The starting design is an antibody Fv set against a carrier domain-containing protein from Persicobacteraceae. All structures and outcomes described here are computed, and none has been measured.

Target sequence: MSPYYEKIKSILVGLKVAEDTIRPEADLINDLGLSSVDVVDLIFSIEAAYDLKIPEEEIHNLLTIKDLEAYIKNNVSLYHREH

Starting design: VH: EVQLVESGGGLVQPGGSLRLSCAASGFTSSIYIMHWVRQAPGKGLEWVASIRSNGARTYYADSVKGRFTISADTSKNTAYLQMNSLRAEDTAVYYCARLVQPSTKKLLFKFYWGQGTLVTVSS VL: DIQMTQSPSSLSASVGDRVTITCRASQSILSFLAWYQQKPGKAPKLLIYSASNLQSGVPSRFSGSRSGTDFTLTISSLQPEDFATYYCQQQLKAESTFGQGTKVEIK

Predicted starting complex, target first:
């Protein structure tokens, strides 16, 4: 599993998500049981971990763990390339 | 078809107890967020309690803390509200509501609501 | 807790009027707000979820919009069946608080 996936998993365990429900295709609400505030806390923790700013409009595209992982990969790589 | 059915309401004296149930059917996920919301006669809607169905997170309104306990039994697809030390101001219709992600394309939230169950706390 | 300030508390309007109801959140709730219609003796009926998404089966005269922490429910042309009480609900926090309600009455 990627380091981005493992970081997302670590944050979710801190939010008391059952570890056996955590998988790339898991829906944040319907499979993991996150509330809206849990999703916001997850987003904030990702921003802090990777020094990112996720625009509010992009949050609506982040339905699964896989979506989060892809966003991080694309935006961390893009940032480093520009520097 | 998804459905939420509340039960367990009734007439109870002040200081008494009741246990409400919210039975779910047609939902596929075993982990979810459930809310209890109440409405006193002639009044607005008031959130009461919330639970992640595995019990990992529970939340209570200040007006019910220490008196009400929310719980869930995922094997029965049922959430519960144990109401102790009931007061006249707890008289209301109690609704359960379940948070869902309705879309495969955008992160959106909505609640499905039950029909409600009446609790009357009176001497 | 997030306070939801709903206004007006009541209004009188005629069939065909444009009606606007507002809710202000005491802090950012992103787009996580729902609007409900409630008639006496009935459970609340979902109209709008996530600020601007029309629930299936709700007439297109209902719409929702957001500007920062200010949220608006609009009925473009009021119909006789629209006389009811309307509530907003913030859905950001587990304490899913509601506005105080707006009663819409026929003039």
């Amino acid at each position: 599993m990627s380091p981005y996936y493992e970081k997302i998993k670590s944050i979710l365990v801190g939010l008391k998500v059952a570890e056996d429900t955590i998988r790339p295709e898991a829906d944040l609400i319907n499979d993991l049981g996150l509330s809206s505030v849990d999703v916001v806390d997850l987003i904030f923790s990702i921003e802090a971990a990777y020094d990112l700013k996720i625009p509010e409009e992009e949050i609506h595209n982040l339905l699964t763990i896989k979506d989060l992982e892809a966003y991080i990969k694309n935006n961390v790589s893009l940032y480093h390339r520009e520097h | 078809e998804v459905q939420l059915v509340e039960s367990g309401g009734g007439l109870v004296q002040p200081g008494g107890s009741l246990r409400l149930s919210c039975a779910a059917s047609g939902f596929t996920s075993s982990i979810y967020i459930m809310h209890w919301v109440r409405q006193a006669p002639g009044k607005g809607l008031e959130w009461v309690a919330s639970i992640r169905s595995n019990g990992a997170r529970t939340y209570y309104a200040d007006s019910v803390k220490g008196r009400f306990t929310i719980s869930a039994d995922t094997s029965k697809n049922t959430a519960y509200l144990q109401m102790n030390s009931l007061r006249a101001e707890d008289t209301a219709v109690y609704y359960c509501a379940r948070l869902v992600q309705p879309s495969t394309k955008k992160l959106l939230f909505k609640f499905y609501w039950g029909q409600g169950t009446l609790v009357t706390v009176s001497s | 807790d997030i306070q939801m300030t709903q206004s007006p508390s009541s209004l009188s309007a005629s069939v065909g009027d444009r009606v606007t109801i507002t809710c202000r959140a005491s802090q950012s709730i992103l787009s996580f707000l729902a609007w409900y219609q409630q008639k006496p003796g009935k459970a609340p009926k979902l109209l709008i979820y996530s600020a601007s998404n029309l629930q299936s089966g709700v007439p297109s005269r209902f719409s929702g919009s957001r500007s920062g922490t200010d949220f608006t429910l609009t009925i473009s042309s009021l119909q006789p069946e629209d006389f009811a009480t309307y509530y907003c609900q913030q859905q950001l926090k587990a304490e899913s608080t509601f506005g105080q309600g707006t009663k819409v009455e026929i003039k």

Numbering is sequential along each chain. Binder residues are marked VH or VL, and unmarked residues belong to the target.

VH covers a target loop, with VH Leu99, Gln101 and Phe109 against Ile29, and VH Ile33 over Gly33, Leu34 and Ser35. VH Arg52 and Arg57 form salt bridges with Asp38, while VH Leu107 reaches Ile59 and His60. VL meets the helix carrying Ser36, Val37 and Val40, and VL Arg66 pairs with Glu56. Each candidate is built on and compared with the best design so far, the template.

The first candidate combines VH Y32F with VL S31R, and computed binding goes up. VL Ser31 only grazed Glu56 and His60, whereas the longer arginine lies against His60 and hydrogen-bonds to it. VH position 32 goes from brushing Gly33 to having no steady contact. The arginine is the likelier contributor, though neither edit is tested alone. Both enter the template.

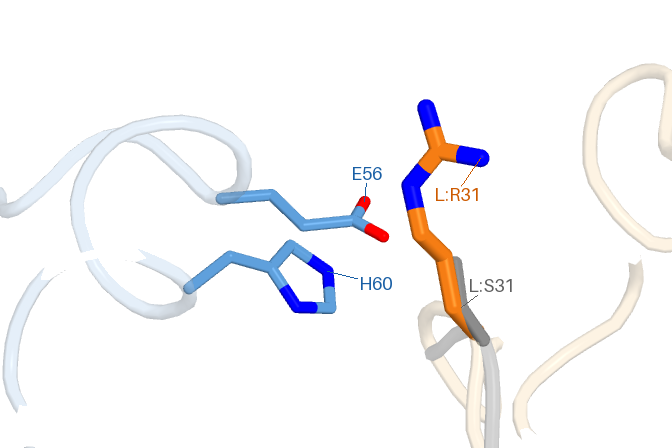
VL S31R beside Glu56 and His60, with the old side chain gray, the new one orange and target residues blue. Here and below, any dashes link polar atoms that lie close in one sampled model; only those that persist from model to model count as bonds in the text.

With VH T104I/VL F32H, predicted binding is far weaker. VH Thr104 hardly reached Leu63, while VL Phe32 rested on Ser36. A more polar ring may suit that spot poorly, but the candidate has no reliable pose from which to judge either edit.

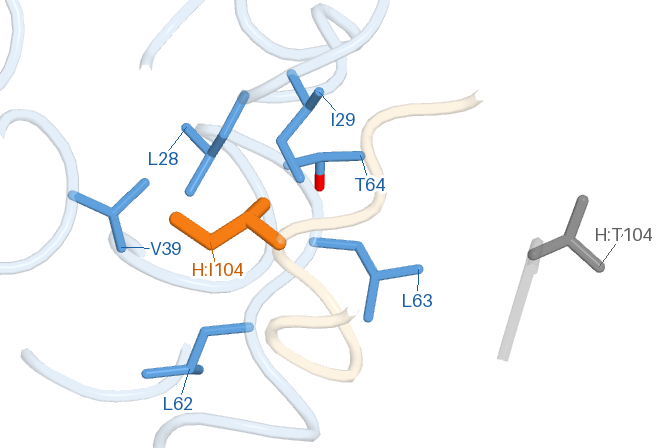
VH T104I overlaid on the template's pose, near Ile29, Leu62 and Leu63.

VL L30Y/R31Y makes predicted binding stronger. VL Leu30 touched only Glu56, but tyrosine spans Val40, Glu56 and Ile59. VL Tyr31 stays against His60 without the arginine's hydrogen bond. Broad rings covering this partly nonpolar surface plausibly outweigh that loss, and the pair is carried forward.

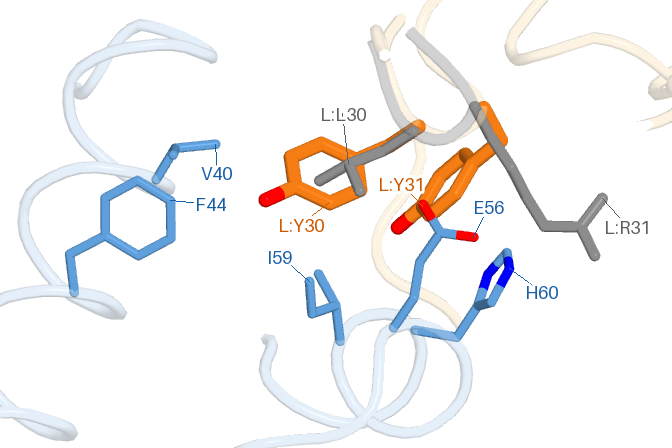
VL L30Y/R31Y with Val40, Phe44, Glu56, Ile59 and His60.

VH R57K leaves computed binding about level. In this template VH Arg57 leans on Lys16, and the lysine instead makes a salt bridge with Asp38. Either positive side chain seems acceptable, so arginine stays.

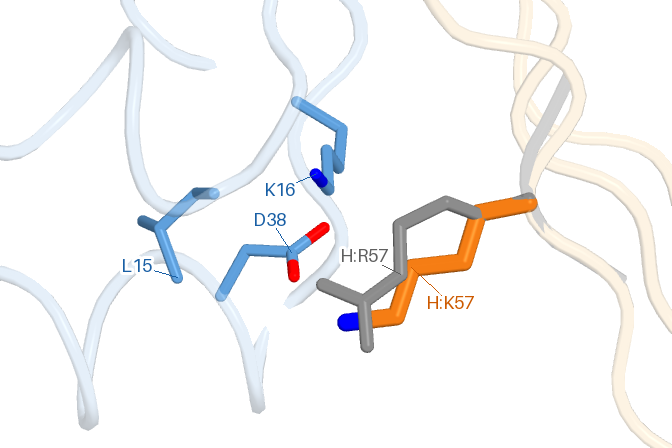
VH R57K near Leu15, Lys16 and Asp38.

Predicted binding also holds steady with VL F32L. Leucine scarcely reaches Ser36, where phenylalanine sat snugly, and VL Tyr30 loses Ile59. The ring therefore appears dispensable when another hydrophobic group replaces it. The template is unchanged.

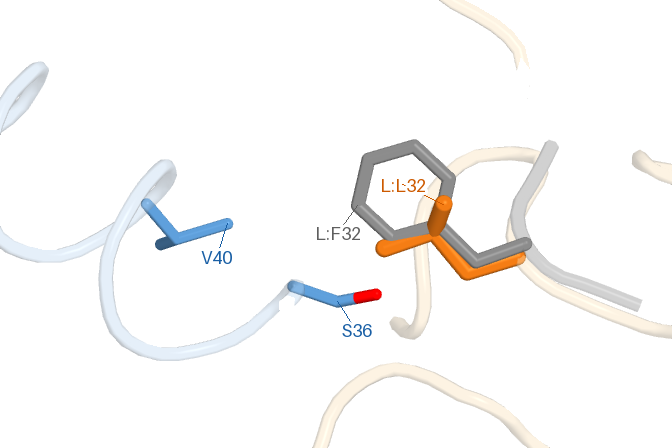
VL F32L beside Ser36 and Val40.

Computed binding goes down sharply for VH R52V/L107N. VH Arg52 bridged to Asp38 and hydrogen-bonded to the backbone of Leu15 and Lys16. Short, uncharged valine can do neither and merely brushes Gly33. VH Asn107 keeps His60 but trades leucine's packing on Ile59 and Leu63 for hydrogen bonds to the backbone of Ile59 and Leu62. Either loss could matter, and a regained salt bridge from VH Arg57 to Asp38 does not rescue the candidate.

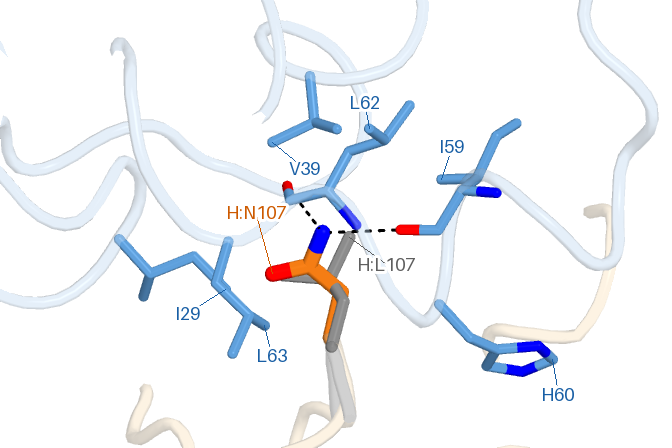
VH L107N among Ile59, His60, Leu62 and Leu63.

Next, VH N54H/VL Y30S gives weaker predicted binding. VH Asn54 hydrogen-bonded to Thr21 and the backbone of Ala18 and Leu32, while the bulkier histidine retains only contact with Val17. VL Ser30 hydrogen-bonds to Glu56 but cannot cover Val40 and Ile59. Both edits give up a close fit, so the cost may be shared.

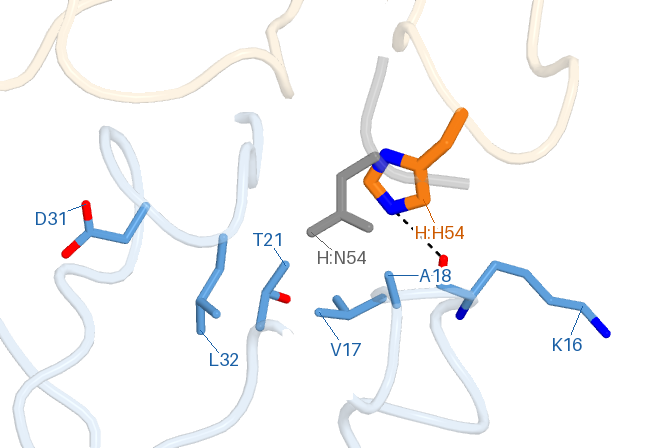
VH N54H near Val17, Ala18, Thr21 and Leu32.

For VH K106I/L108I, computed binding goes down. Both original residues sat at the fringe of His60. VH Ile106 now lies against it, and VH Ile108 has no steady contact. These contacts do not explain the decline, although two beta-branched residues might distort CDR-H3.

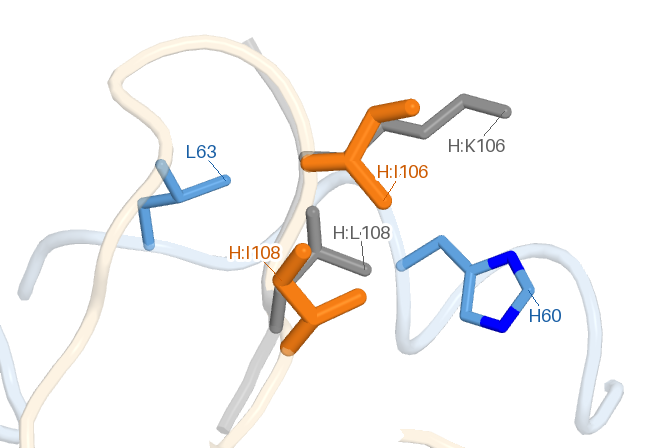
VH K106I/L108I beside His60 and Leu63.

VH I31E/VL F32P weakens predicted binding greatly. VH Ile31 had rested on Thr21, and VL Phe32 on Ser36. No dependable pose emerges, so explanations are tentative: glutamate may be repelled by nearby Asp27 and Asp31, and proline may strain CDR-L1.

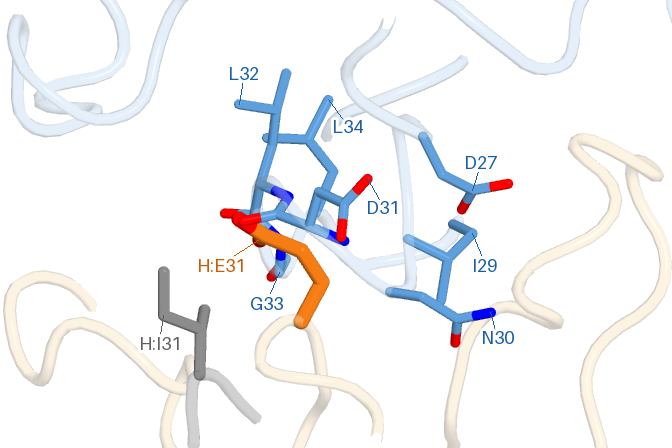
VH I31E placed on the template's pose, near Asp27, Asn30, Asp31 and Leu32.

Under VH I33E/K105E, computed binding goes down. VH Ile33 covered Gly33 through Ser35, but glutamate keeps only Ser35, while VH position 105 remains peripheral. VH Arg52 and Asn54 each lose a hydrogen bond, to Lys16 and Thr21 respectively. Added negative charge probably suits this acidic face poorly.

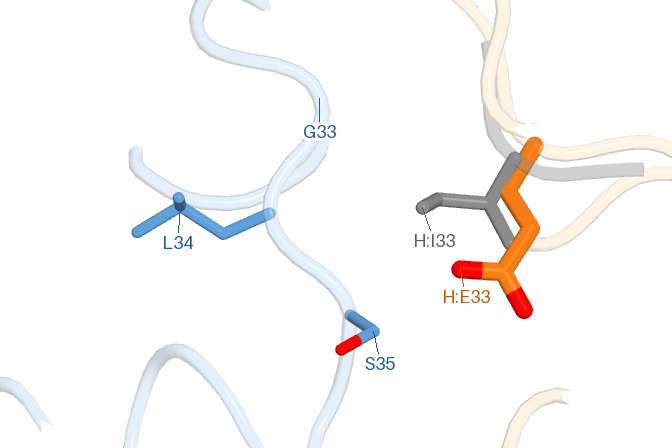
VH I33E over Gly33, Leu34 and Ser35.

Predicted binding is far weaker with VH R57E/L107D. The arginine lay against Lys16, and the leucine against Ile59, His60 and Leu63. Without a trustworthy pose, one can only infer that a carboxylate near Asp38, another on a nonpolar patch, or both are unfavorable.

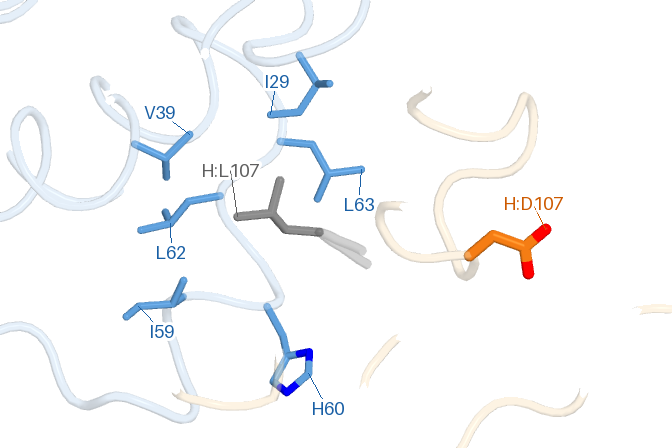
VH L107D superimposed on the template's pose, near Ile59, His60 and Leu63.

The single edit VH I33F sends computed binding up by a large margin. Phenylalanine touches only Ser35, giving up isoleucine's contacts with Gly33 and Leu34. However, VH Arg52 now lies against Leu34 and Asp38, and VH Arg57 recovers its salt bridge with Asp38. The ring may help by positioning these neighbors, something the flexible, charged glutamate would do poorly. This candidate becomes the template.

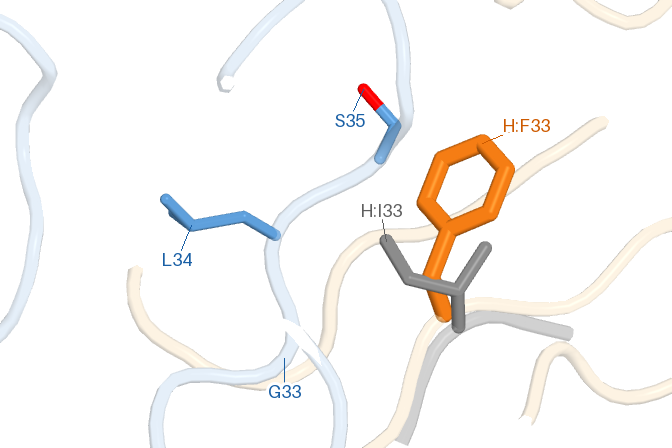
VH I33F over Gly33, Leu34 and Ser35.

VH F33Q/N54I makes predicted binding much weaker. Glutamine still touches Ser35, yet VH Arg52 loses its packing on Gly33, Leu34 and Asp38. VH Ile54 lies against Lys16 and Gly33, but its side chain cannot supply asparagine's hydrogen bonds. Touching Ser35 is apparently not enough, though the two edits cannot be separated.

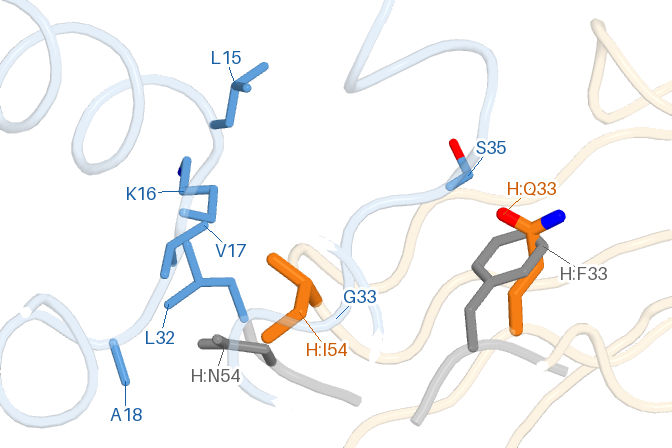
VH F33Q/N54I with Lys16, Val17, Ala18, Gly33 and Ser35.

Computed binding goes down with VH N54I/L99F. Isoleucine again forfeits the hydrogen bonds, touching only Lys16. VH Phe99 keeps Ile29 and adds Ser35 and Ser36, but VH Ser29 loses its hydrogen bond to Asn30, and VH Arg52 slips off Gly33 and Leu34. Repeated declines implicate VH position 54, although it never changes alone.

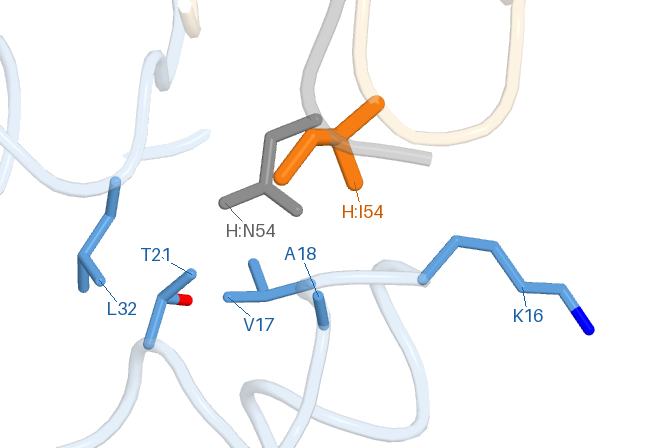
VH N54I near Lys16, Val17, Ala18 and Thr21.

VH T104P/F109L brings no appreciable change in predicted binding. Proline, like threonine, only skims Leu63, and leucine preserves phenylalanine's contacts with Ile29 and Ser36. A smaller hydrophobic residue seems sufficient here, and the template stands.

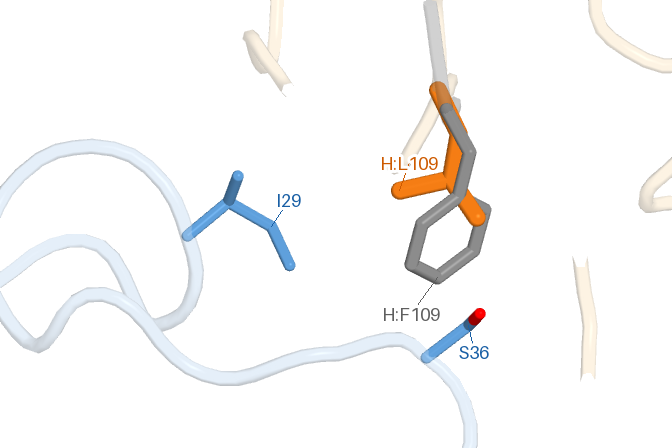
VH F109L against Ile29 and Ser36.

The best design carries VH Y32F/I33F and VL L30Y/S31Y. Its predicted binding is far stronger than the starting design's, and its interface is modelled with confidence.

Final design: VH: EVQLVESGGGLVQPGGSLRLSCAASGFTSSIFFMHWVRQAPGKGLEWVASIRSNGARTYYADSVKGRFTISADTSKNTAYLQMNSLRAEDTAVYYCARLVQPSTKKLLFKFYWGQGTLVTVSS VL: DIQMTQSPSSLSASVGDRVTITCRASQSIYYFLAWYQQKPGKAPKLLIYSASNLQSGVPSRFSGSRSGTDFTLTISSLQPEDFATYYCQQQLKAESTFGQGTKVEIK

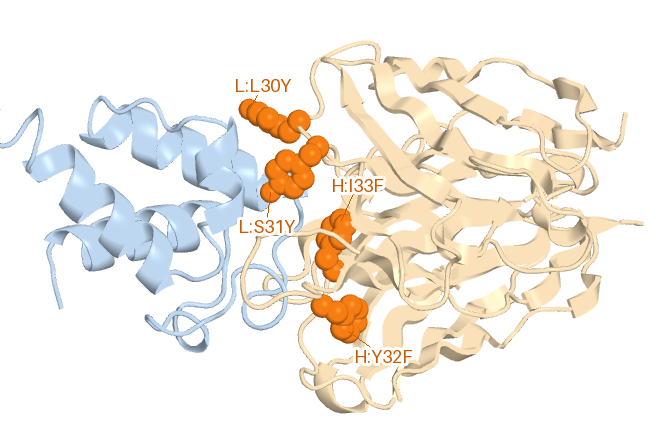
The final complex, with the target pale blue, the binder pale orange and side chains that differ from the start as orange spheres.

The predictions favor phenylalanine at VH 33 over Ser35, the one improvement traced to a single edit. Around it, they favor VH Arg52 paired with Asp38, arginine or lysine at VH 57, and VH Asn54 hydrogen-bonding to Ala18, Thr21 and Leu32. Tyrosines at VL 30 and 31 suit the surface formed by Val40, Glu56, Ile59 and His60. Hydrophobic residues belong at VH 107 against His60 and Leu63, and at VH 109 and VL 32 near Ser36, where leucine or phenylalanine serves. VL Arg66 on Glu56 and the backbone hydrogen bonds from VL Gln91 and Leu92 to Ser36 and Val37 are present in both the starting and final designs but remain untested.

On evidence from paired edits, the predictions disfavor new acidic residues, histidine or proline at VL 32, polar replacements for the hydrophobic anchors, and side chains that abandon the hydrogen bonds at VH 52 and 54.